A binder for this TerB family tellurite resistance protein from Bacteroidaceae faces a surface of mixed chemistry. Nonpolar side chains lie among acidic and basic ones on its helices, and an adjoining loop exposes polar backbone. The problem is to cover the nonpolar patches without stranding the polar groups beside them.

Target sequence: MIFTGQELSAILKMAMAIAASDGHISSEETALMAIELMRFGVDEEKTKIISSKAANLDFAEACVTISKMTNEEKKYVTAYLGTIICADGKIEDSEIKTWALVTTICDLPKMSLREAIELMGKL

Starting nanobody: QVQLVESGGGLVRTGGSLRLSCAASGSISDLNVTKWYRQAPGLQREWIATILWYGRAAYASSVEGRFTGSRENEETVYLYLNNLEPEDTAVYYCEVREIFSKRSYWGQGTQVTVSS

Structure prediction before any mutation:
Amino acid sequence: MIFTGQELSAILKMAMAIAASDGHISSEETALMAIELMRFGVDEEKTKIISSKAANLDFAEACVTISKMTNEEKKYVTAYLGTIICADGKIEDSEIKTWALVTTICDLPKMSLREAIELMGKL
Amino acid sequence: QVQLVESGGGLVRTGGSLRLSCAASGSISDLNVTKWYRQAPGLQREWIATILWYGRAAYASSVEGRFTGSRENEETVYLYLNNLEPEDTAVYYCEVREIFSKRSYWGQGTQVTVSS
């Protein structure tokens, strides 16, 4: 599955919104968000560019970019975002609520957290 | 009552390597996250690595490139410590968090001492 740099920045913007729902993104959360970007063949230099772009990307633009993806791409995006919620081993209610909001406004498929993290293990 | 046992610590010279092990005494959920921390005398415990249920790992910047985590199975993970420096001297702890049962387990720690 291949994403453009704009698509990766949009995905990361949403991951940051979910992780920041409790007011702070830890260095652990930052490292966990980045590990899946490298799955798409981006090197360390491109990861920095994508991260900087995501930090400055308008939220509405990110939603539009994601909403135009294929159904297969959207399944992966939903699963990735669910994985970020689970990745530190502690699920926060604020993260679940933000994930539900992002899923709705970006027209992403509904998925349980268990379904999300099981799908990520298969990809 | 599952317990975690860390092993593999010891005394090593600067530039040396060790392999730490974190092993559960019994059956745990395959949907778990294993985290490594270290605590040097007089300092706060520091997060250093997280190994996810499907085997991918993330690292603190202080150890990235030198330490590598790997998952053997749901009960056992390893942390490979390479190019050790005296500043890596600490007690190393693992924590396992089961994602959906919300159970968490801690080991008692294993001492790593890096001499010049």
């Amino acid at each position: 599955m291949i994403f453009t740099g704009q698509e990766l920045s949009a995905i990361l913007k949403m991951a940051m919104a979910i992780a920041a729902s409790d007011g702070h993104i830890s260095s652990e959360e930052t490292a966990l968000m980045a590990i899946e970007l490298m799955r798409f063949g981006v090197d360390e230099e491109k990861t920095k560019i994508i991260s900087s772009k995501a930090a400055n990307l308008d939220f509405a633009e990110a939603c539009v970019t994601i909403s135009k993806m294929t159904n297969e791409e959207k399944k992966y995006v939903t699963a990735y975002l669910g994985t970020i919620i689970c990745a530190d081993g502690k699920i926060e209610d604020s993260e679940i609520k933000t994930w539900a909001l992002v899923t709705t406004i970006c027209d992403l498929p509904k998925m349980s957290l268990r379904e999300a993290i099981e799908l990520m293990g298969k990809l | 009552q599952v317990q975690l046992v860390e092993s593999g610590g010891g005394l090593v010279r600067t530039g040396g390597s060790l392999r730490l092990s974190c092993a559960a005494s019994g059956s745990i959920s395959d949907l778990n996250v294993t985290k490594w921390y270290r605590q040097a005398p007089g300092l706060q415990r520091e997060w250093i690595a997280t190994i996810l249920w499907y085997g991918r790992a993330a690292y603190a910047s202080s150890v990235e490139g030198r330490f590598t985590g790997s998952r053997e199975n749901e009960e056992t993970v390893y942390l490979y410590l390479n190019n050790l420096e005296p500043e890596d001297t600490a007690v190393y702890y693992c924590e396992v968090r089961e994602i959906f049962s919300k159970r968490s387990y801690w080991g008692q720690g294993t001492q790593v001492t890096v001499s010049s």

Residues are numbered sequentially along each chain, not by an antibody scheme. Every complex described here is a model, and every outcome is predicted from it rather than measured. Each candidate is made from, and compared with, the best design so far, called the incumbent.

## Candidate 1: positions 31 and 33

L31Y and V33A, both in CDR1, bring a large predicted loss. Binder Leu31 lies against target Arg114 and Ile117, whereas tyrosine meets Ile117 and Glu118. Alanine gives up valine's contact with target Gly89, and binder Trp53 loses a hydrogen bond to the target backbone. Either substitution could be responsible, and neither is kept.

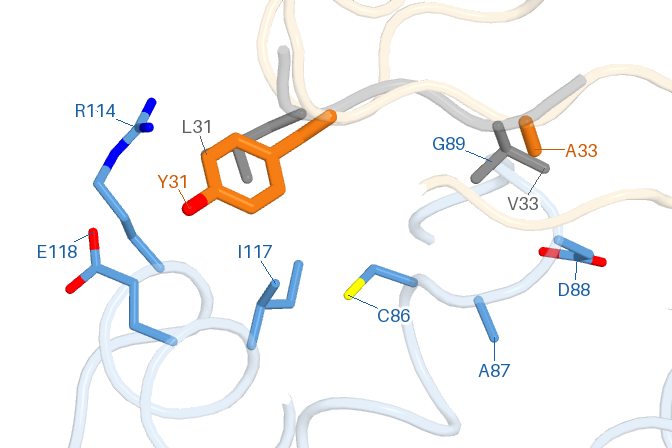
L31Y and V33A near target Gly89, Arg114, Ile117 and Glu118, with old side chains gray, new ones orange and target residues blue. In every panel, a dashed line is a polar contact in that particular model; the discussion ignores those that don't recur across predictions.

## Candidate 2: position 100

With F100L in CDR3, the nanobody is predicted to bind better, and this candidate becomes the incumbent. Phenylalanine spans target Ile91, Leu113, Arg114 and Ile117, while leucine reaches only Arg114. Binder Tyr54 gains packing against target Glu36 and Arg39, but hydrogen bonds disappear elsewhere, so the contacts do not readily explain the gain.

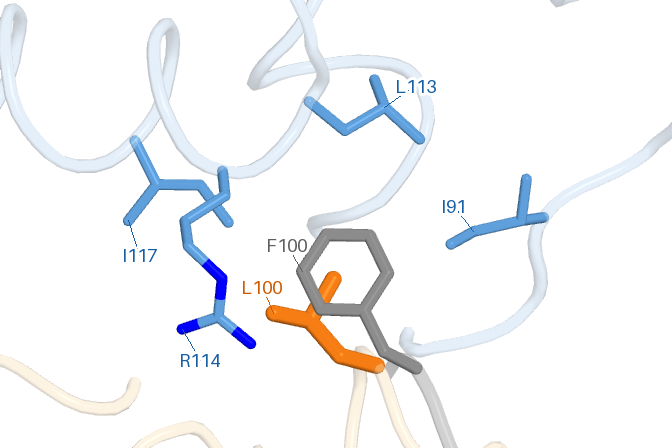
F100L beside target Ile91, Leu113, Arg114 and Ile117.

## Candidate 3: position 54

The calculation favors Y54D, in CDR2, and it is carried forward. Tyrosine hydrogen-bonds to target Glu36 and leans on Arg39; aspartate instead forms a salt bridge with Arg39. Binder Arg56 also recovers its bonds to target Glu36 and the Ile35 backbone. Since it now sits close to target Arg39, the new carboxylate plausibly eases repulsion between the two positive charges.

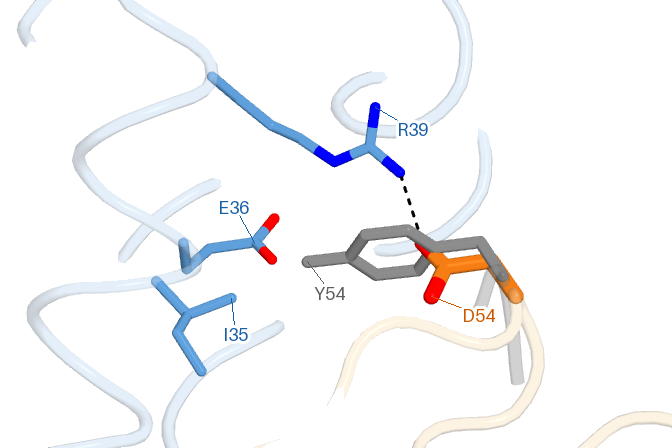
Y54D with target Ile35, Glu36 and Arg39.

## Candidate 4: positions 50 and 52

The CDR2 pair T50K and L52F ranks far worse and is discarded. In the incumbent, Thr50 hydrogen-bonds to target Glu28, and Leu52 rests on target Leu32 and Ala87. The candidate cannot be placed reliably on the target, so its contacts are unknown. Both replacements are larger, making crowding a possible cause.

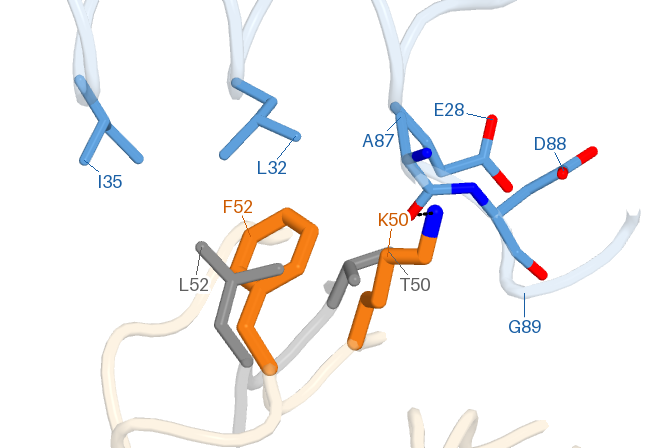
T50K and L52F near target Glu28, Leu32 and Ala87.

## Candidate 5: position 102

K102G leaves the prediction essentially unchanged, and the incumbent stands. This CDR3 lysine only grazes target Ile91, and glycine makes no lasting contact, which suggests that the side chain contributes little.

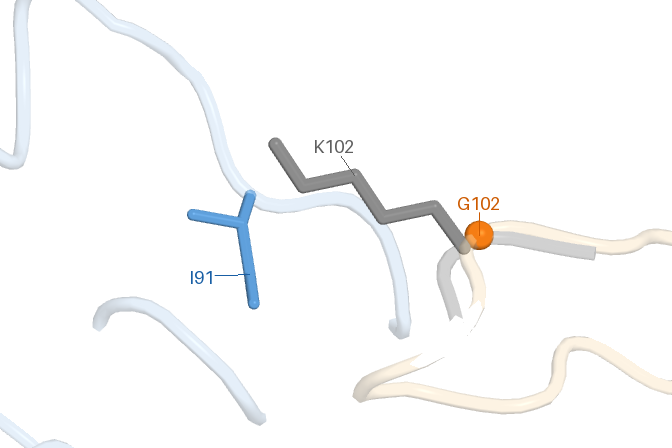
K102G near target Ile91.

## Candidate 6: positions 54 and 58

D54E with A58L, both in CDR2, is strongly disfavored by the calculation and is dropped. Glutamate keeps the salt bridge to target Arg39, but its longer chain brings negative charge near target Glu36. Leucine extends alanine's contacts with target Ala31 and Leu32 to Glu28, while binder Leu52 and Arg56 lose some of theirs. Repulsion, crowding or both may be at work.

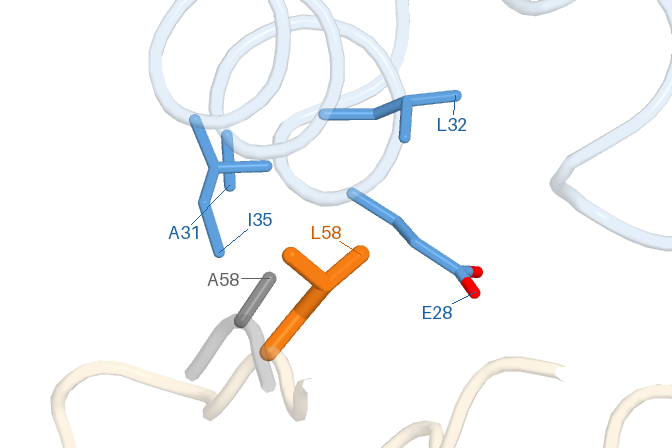
A58L against target Glu28, Ala31 and Leu32.

## Candidate 7: position 99

The CDR3 variant I99L is predicted to bind worse, so isoleucine stays. Both isomers touch target Cys86, but with leucine, binder Arg97 loses its hydrogen bond to the backbone of target Asp88. Branching at the beta carbon, which leucine lacks, may help hold CDR3 in position.

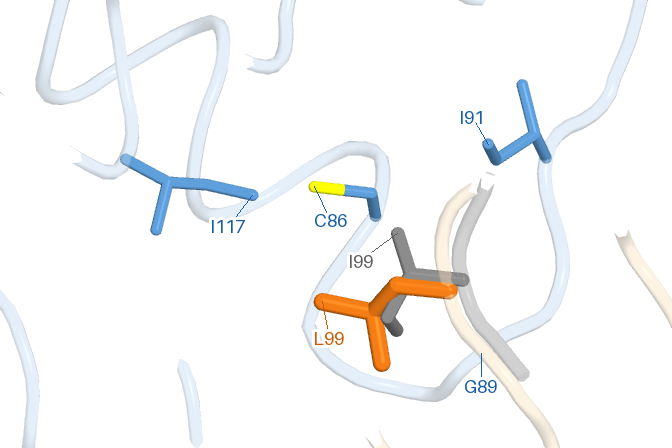
I99L near target Cys86, Gly89 and Ile91.

## Candidate 8: position 97

R97I, in CDR3, ranks level with the incumbent and is not adopted. Isoleucine preserves the contact with target Gly89 but cannot make arginine's hydrogen bond to the Asp88 backbone. That bond appears dispensable, so its loss alone probably does not explain the previous result.

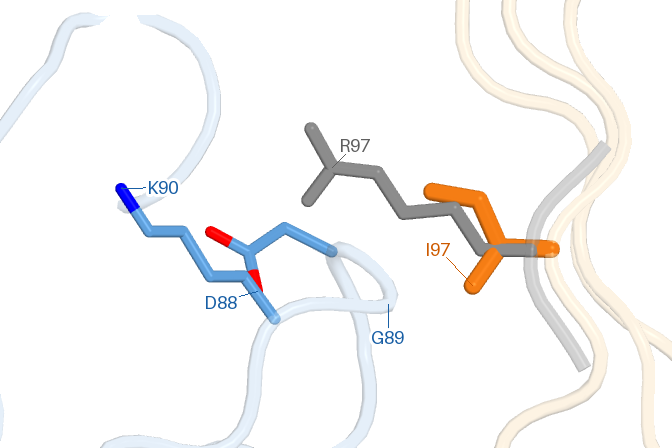
R97I beside target Asp88, Gly89 and Lys90.

## Candidate 9: position 35

A large predicted loss follows K35N in CDR1, and lysine is retained. It forms a salt bridge with target Glu28 and a hydrogen bond to the Asp88 backbone, linking a helix to the loop. With asparagine, no dependable binding arrangement emerges. A short, neutral amide presumably cannot serve both partners.

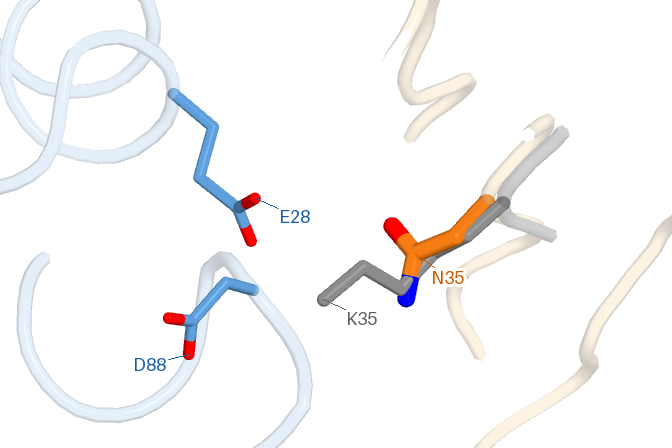
K35N with target Glu28 and Asp88.

## Candidate 10: positions 99 and 100

Together, I99V and L100F give a predicted gain and define the new incumbent. Valine, beta-branched like isoleucine, keeps target Cys86 and adds Ile91. The restored phenylalanine reaches beyond target Arg114 to Ile91, Leu113 and Ile117, and binder Thr50 picks up target Leu32. Because leucine outranks phenylalanine in candidate 2, the ring's value may depend on its neighbors, but neither substitution is tested alone here.

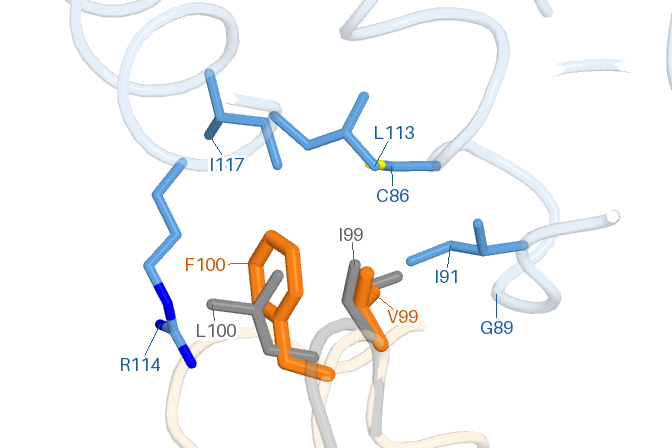
I99V and L100F among target Cys86, Ile91, Leu113, Arg114 and Ile117.

## Candidate 11: positions 56 and 58

Combining R56P with A58L in CDR2 ranks far worse, and the incumbent holds. Proline only brushes target Arg39, forfeiting arginine's salt bridge to Glu36 and hydrogen bond to the Ile35 backbone. Leucine again extends to target Glu28. Both candidates carrying A58L fare badly, though each has another substitution that could account for it.

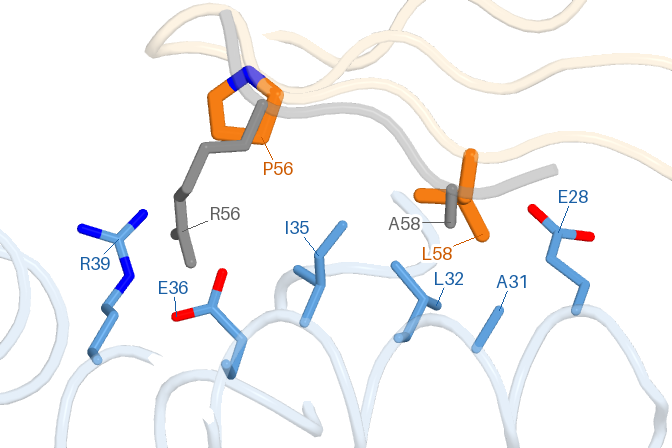
R56P and A58L near target Glu28, Ala31, Ile35, Glu36 and Arg39.

## Candidate 12: position 97

The calculation is indifferent to R97K, so arginine remains. Lysine loses the hydrogen bond to the backbone of target Asp88 and lies against Gly89 and Lys90. As with isoleucine, touching this loop seems to suffice.

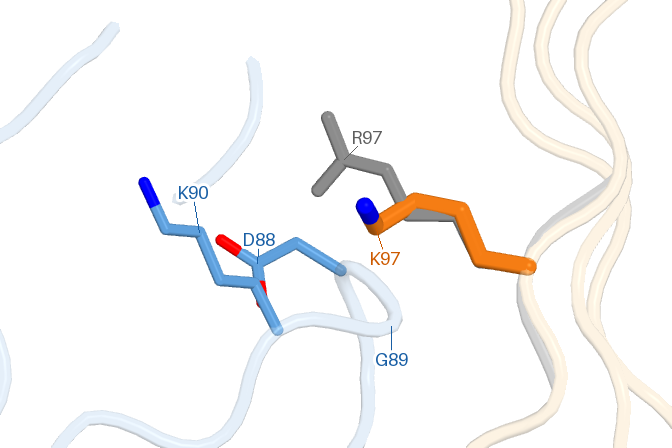
R97K beside target Asp88, Gly89 and Lys90.

## Candidate 13: positions 56 and 100

With R56G and F100A, the nanobody is predicted to bind far worse, and both are rejected. Neither small residue keeps a steady hold on the target, so arginine's polar bonds and phenylalanine's broad packing vanish together. A new salt bridge from binder Asp30 to target Arg114 evidently does not compensate.

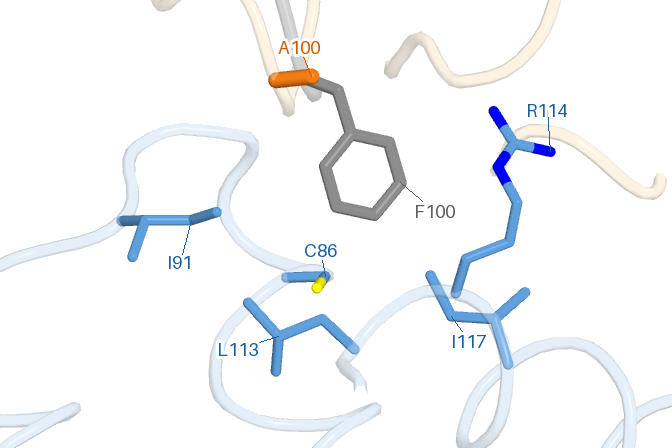
F100A near target Ile91, Leu113, Arg114 and Ile117.

## Candidate 14: positions 35 and 56

K35Y with R56E is heavily disfavored by the calculation and is set aside. The substitutions remove the positive partners of target Glu28 and Glu36, and the modeled complex is too uncertain to assign new contacts. Lost charge complementarity is a likely cause, though the share of each position is unknown.

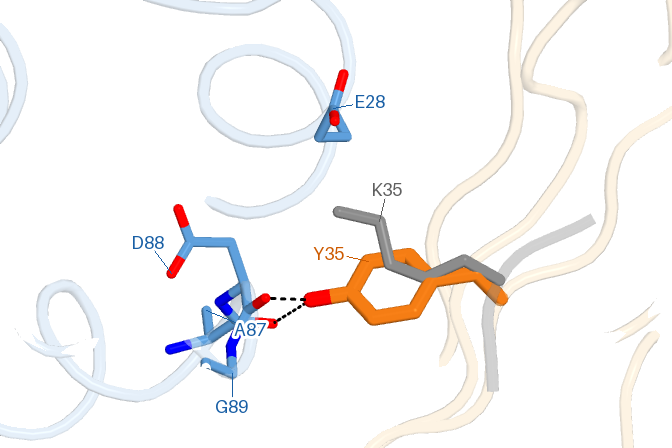
K35Y with target Glu28, Ala87, Asp88 and Gly89.

## Candidate 15: position 101

S101K ranks about the same as the incumbent and is not kept. Neither serine nor lysine at this CDR3 position engages the target consistently, so the added charge apparently has little to act on.

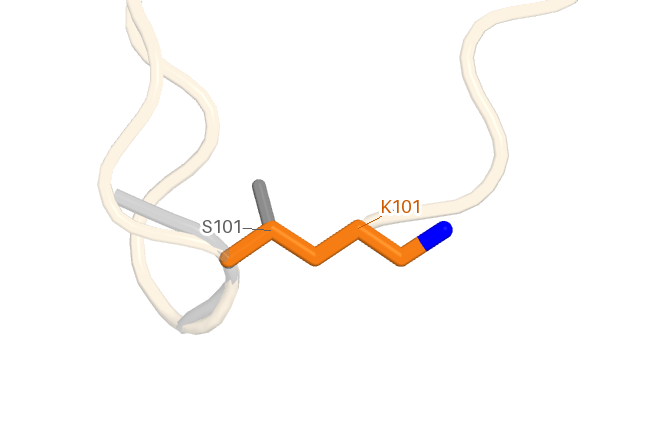
S101K, with no target residue close enough to be drawn.

## Candidate 16: position 53

W53R, in CDR2, produces a large predicted loss, and tryptophan stays. Its indole covers target Thr83, Cys86, Ala87 and Ile117, whereas arginine finds no stable contact. Binder Thr50 and Leu52 also lose packing, suggesting that the broad ring helps seat the surrounding loop in a way a flexible, charged chain cannot.

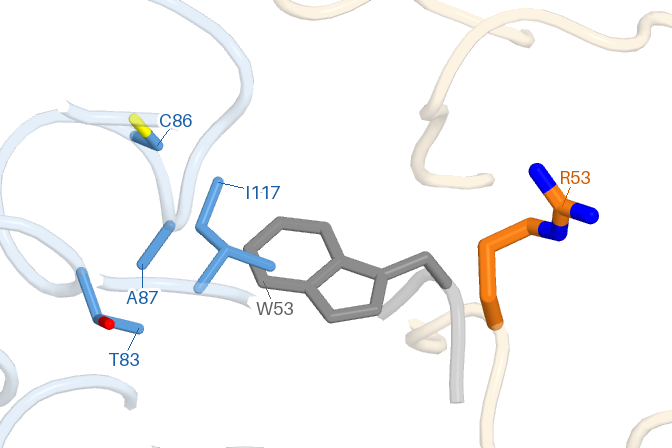
W53R near target Thr83, Cys86, Ala87 and Ile117.

## What the target asks of a binder

The best design is candidate 10, which ranks far better than the start and has a confidently modeled interface. Its net substitutions are Y54D and I99V.

Final nanobody: QVQLVESGGGLVRTGGSLRLSCAASGSISDLNVTKWYRQAPGLQREWIATILWDGRAAYASSVEGRFTGSRENEETVYLYLNNLEPEDTAVYYCEVREVFSKRSYWGQGTQVTVSS

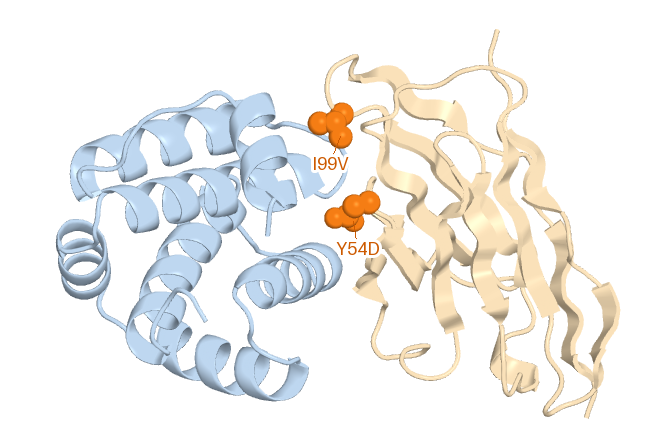
The final complex, with the target pale blue, the binder pale orange and the side chains changed by Y54D and I99V as orange spheres.

The predictions favor complementary charges at binder positions 35, 54 and 56: lysine between target Glu28 and the Asp88 backbone, aspartate beside target Arg39, and arginine at target Glu36. Single substitutions support the first two, while the case for arginine rests on contacts and paired changes.

They also favor shaped nonpolar packing, with binder Trp53 over target Thr83, Cys86, Ala87 and Ile117, and a beta-branched residue at binder position 99. Valine there does best in company with Phe100, although leucine is also acceptable at 100. Binder positions 97, 101 and 102 tolerate the replacements tried.

The changes to avoid are removing the binder's Lys35, exchanging its Trp53 for arginine and placing leucine at 99. Less certainly, because the substitutions come in pairs, the predictions discourage a longer acid at 54, tyrosine at 31 with alanine at 33, and extra bulk at binder Thr50, Leu52 and Ala58, which already lie against the helix bearing target Glu28 and Leu32.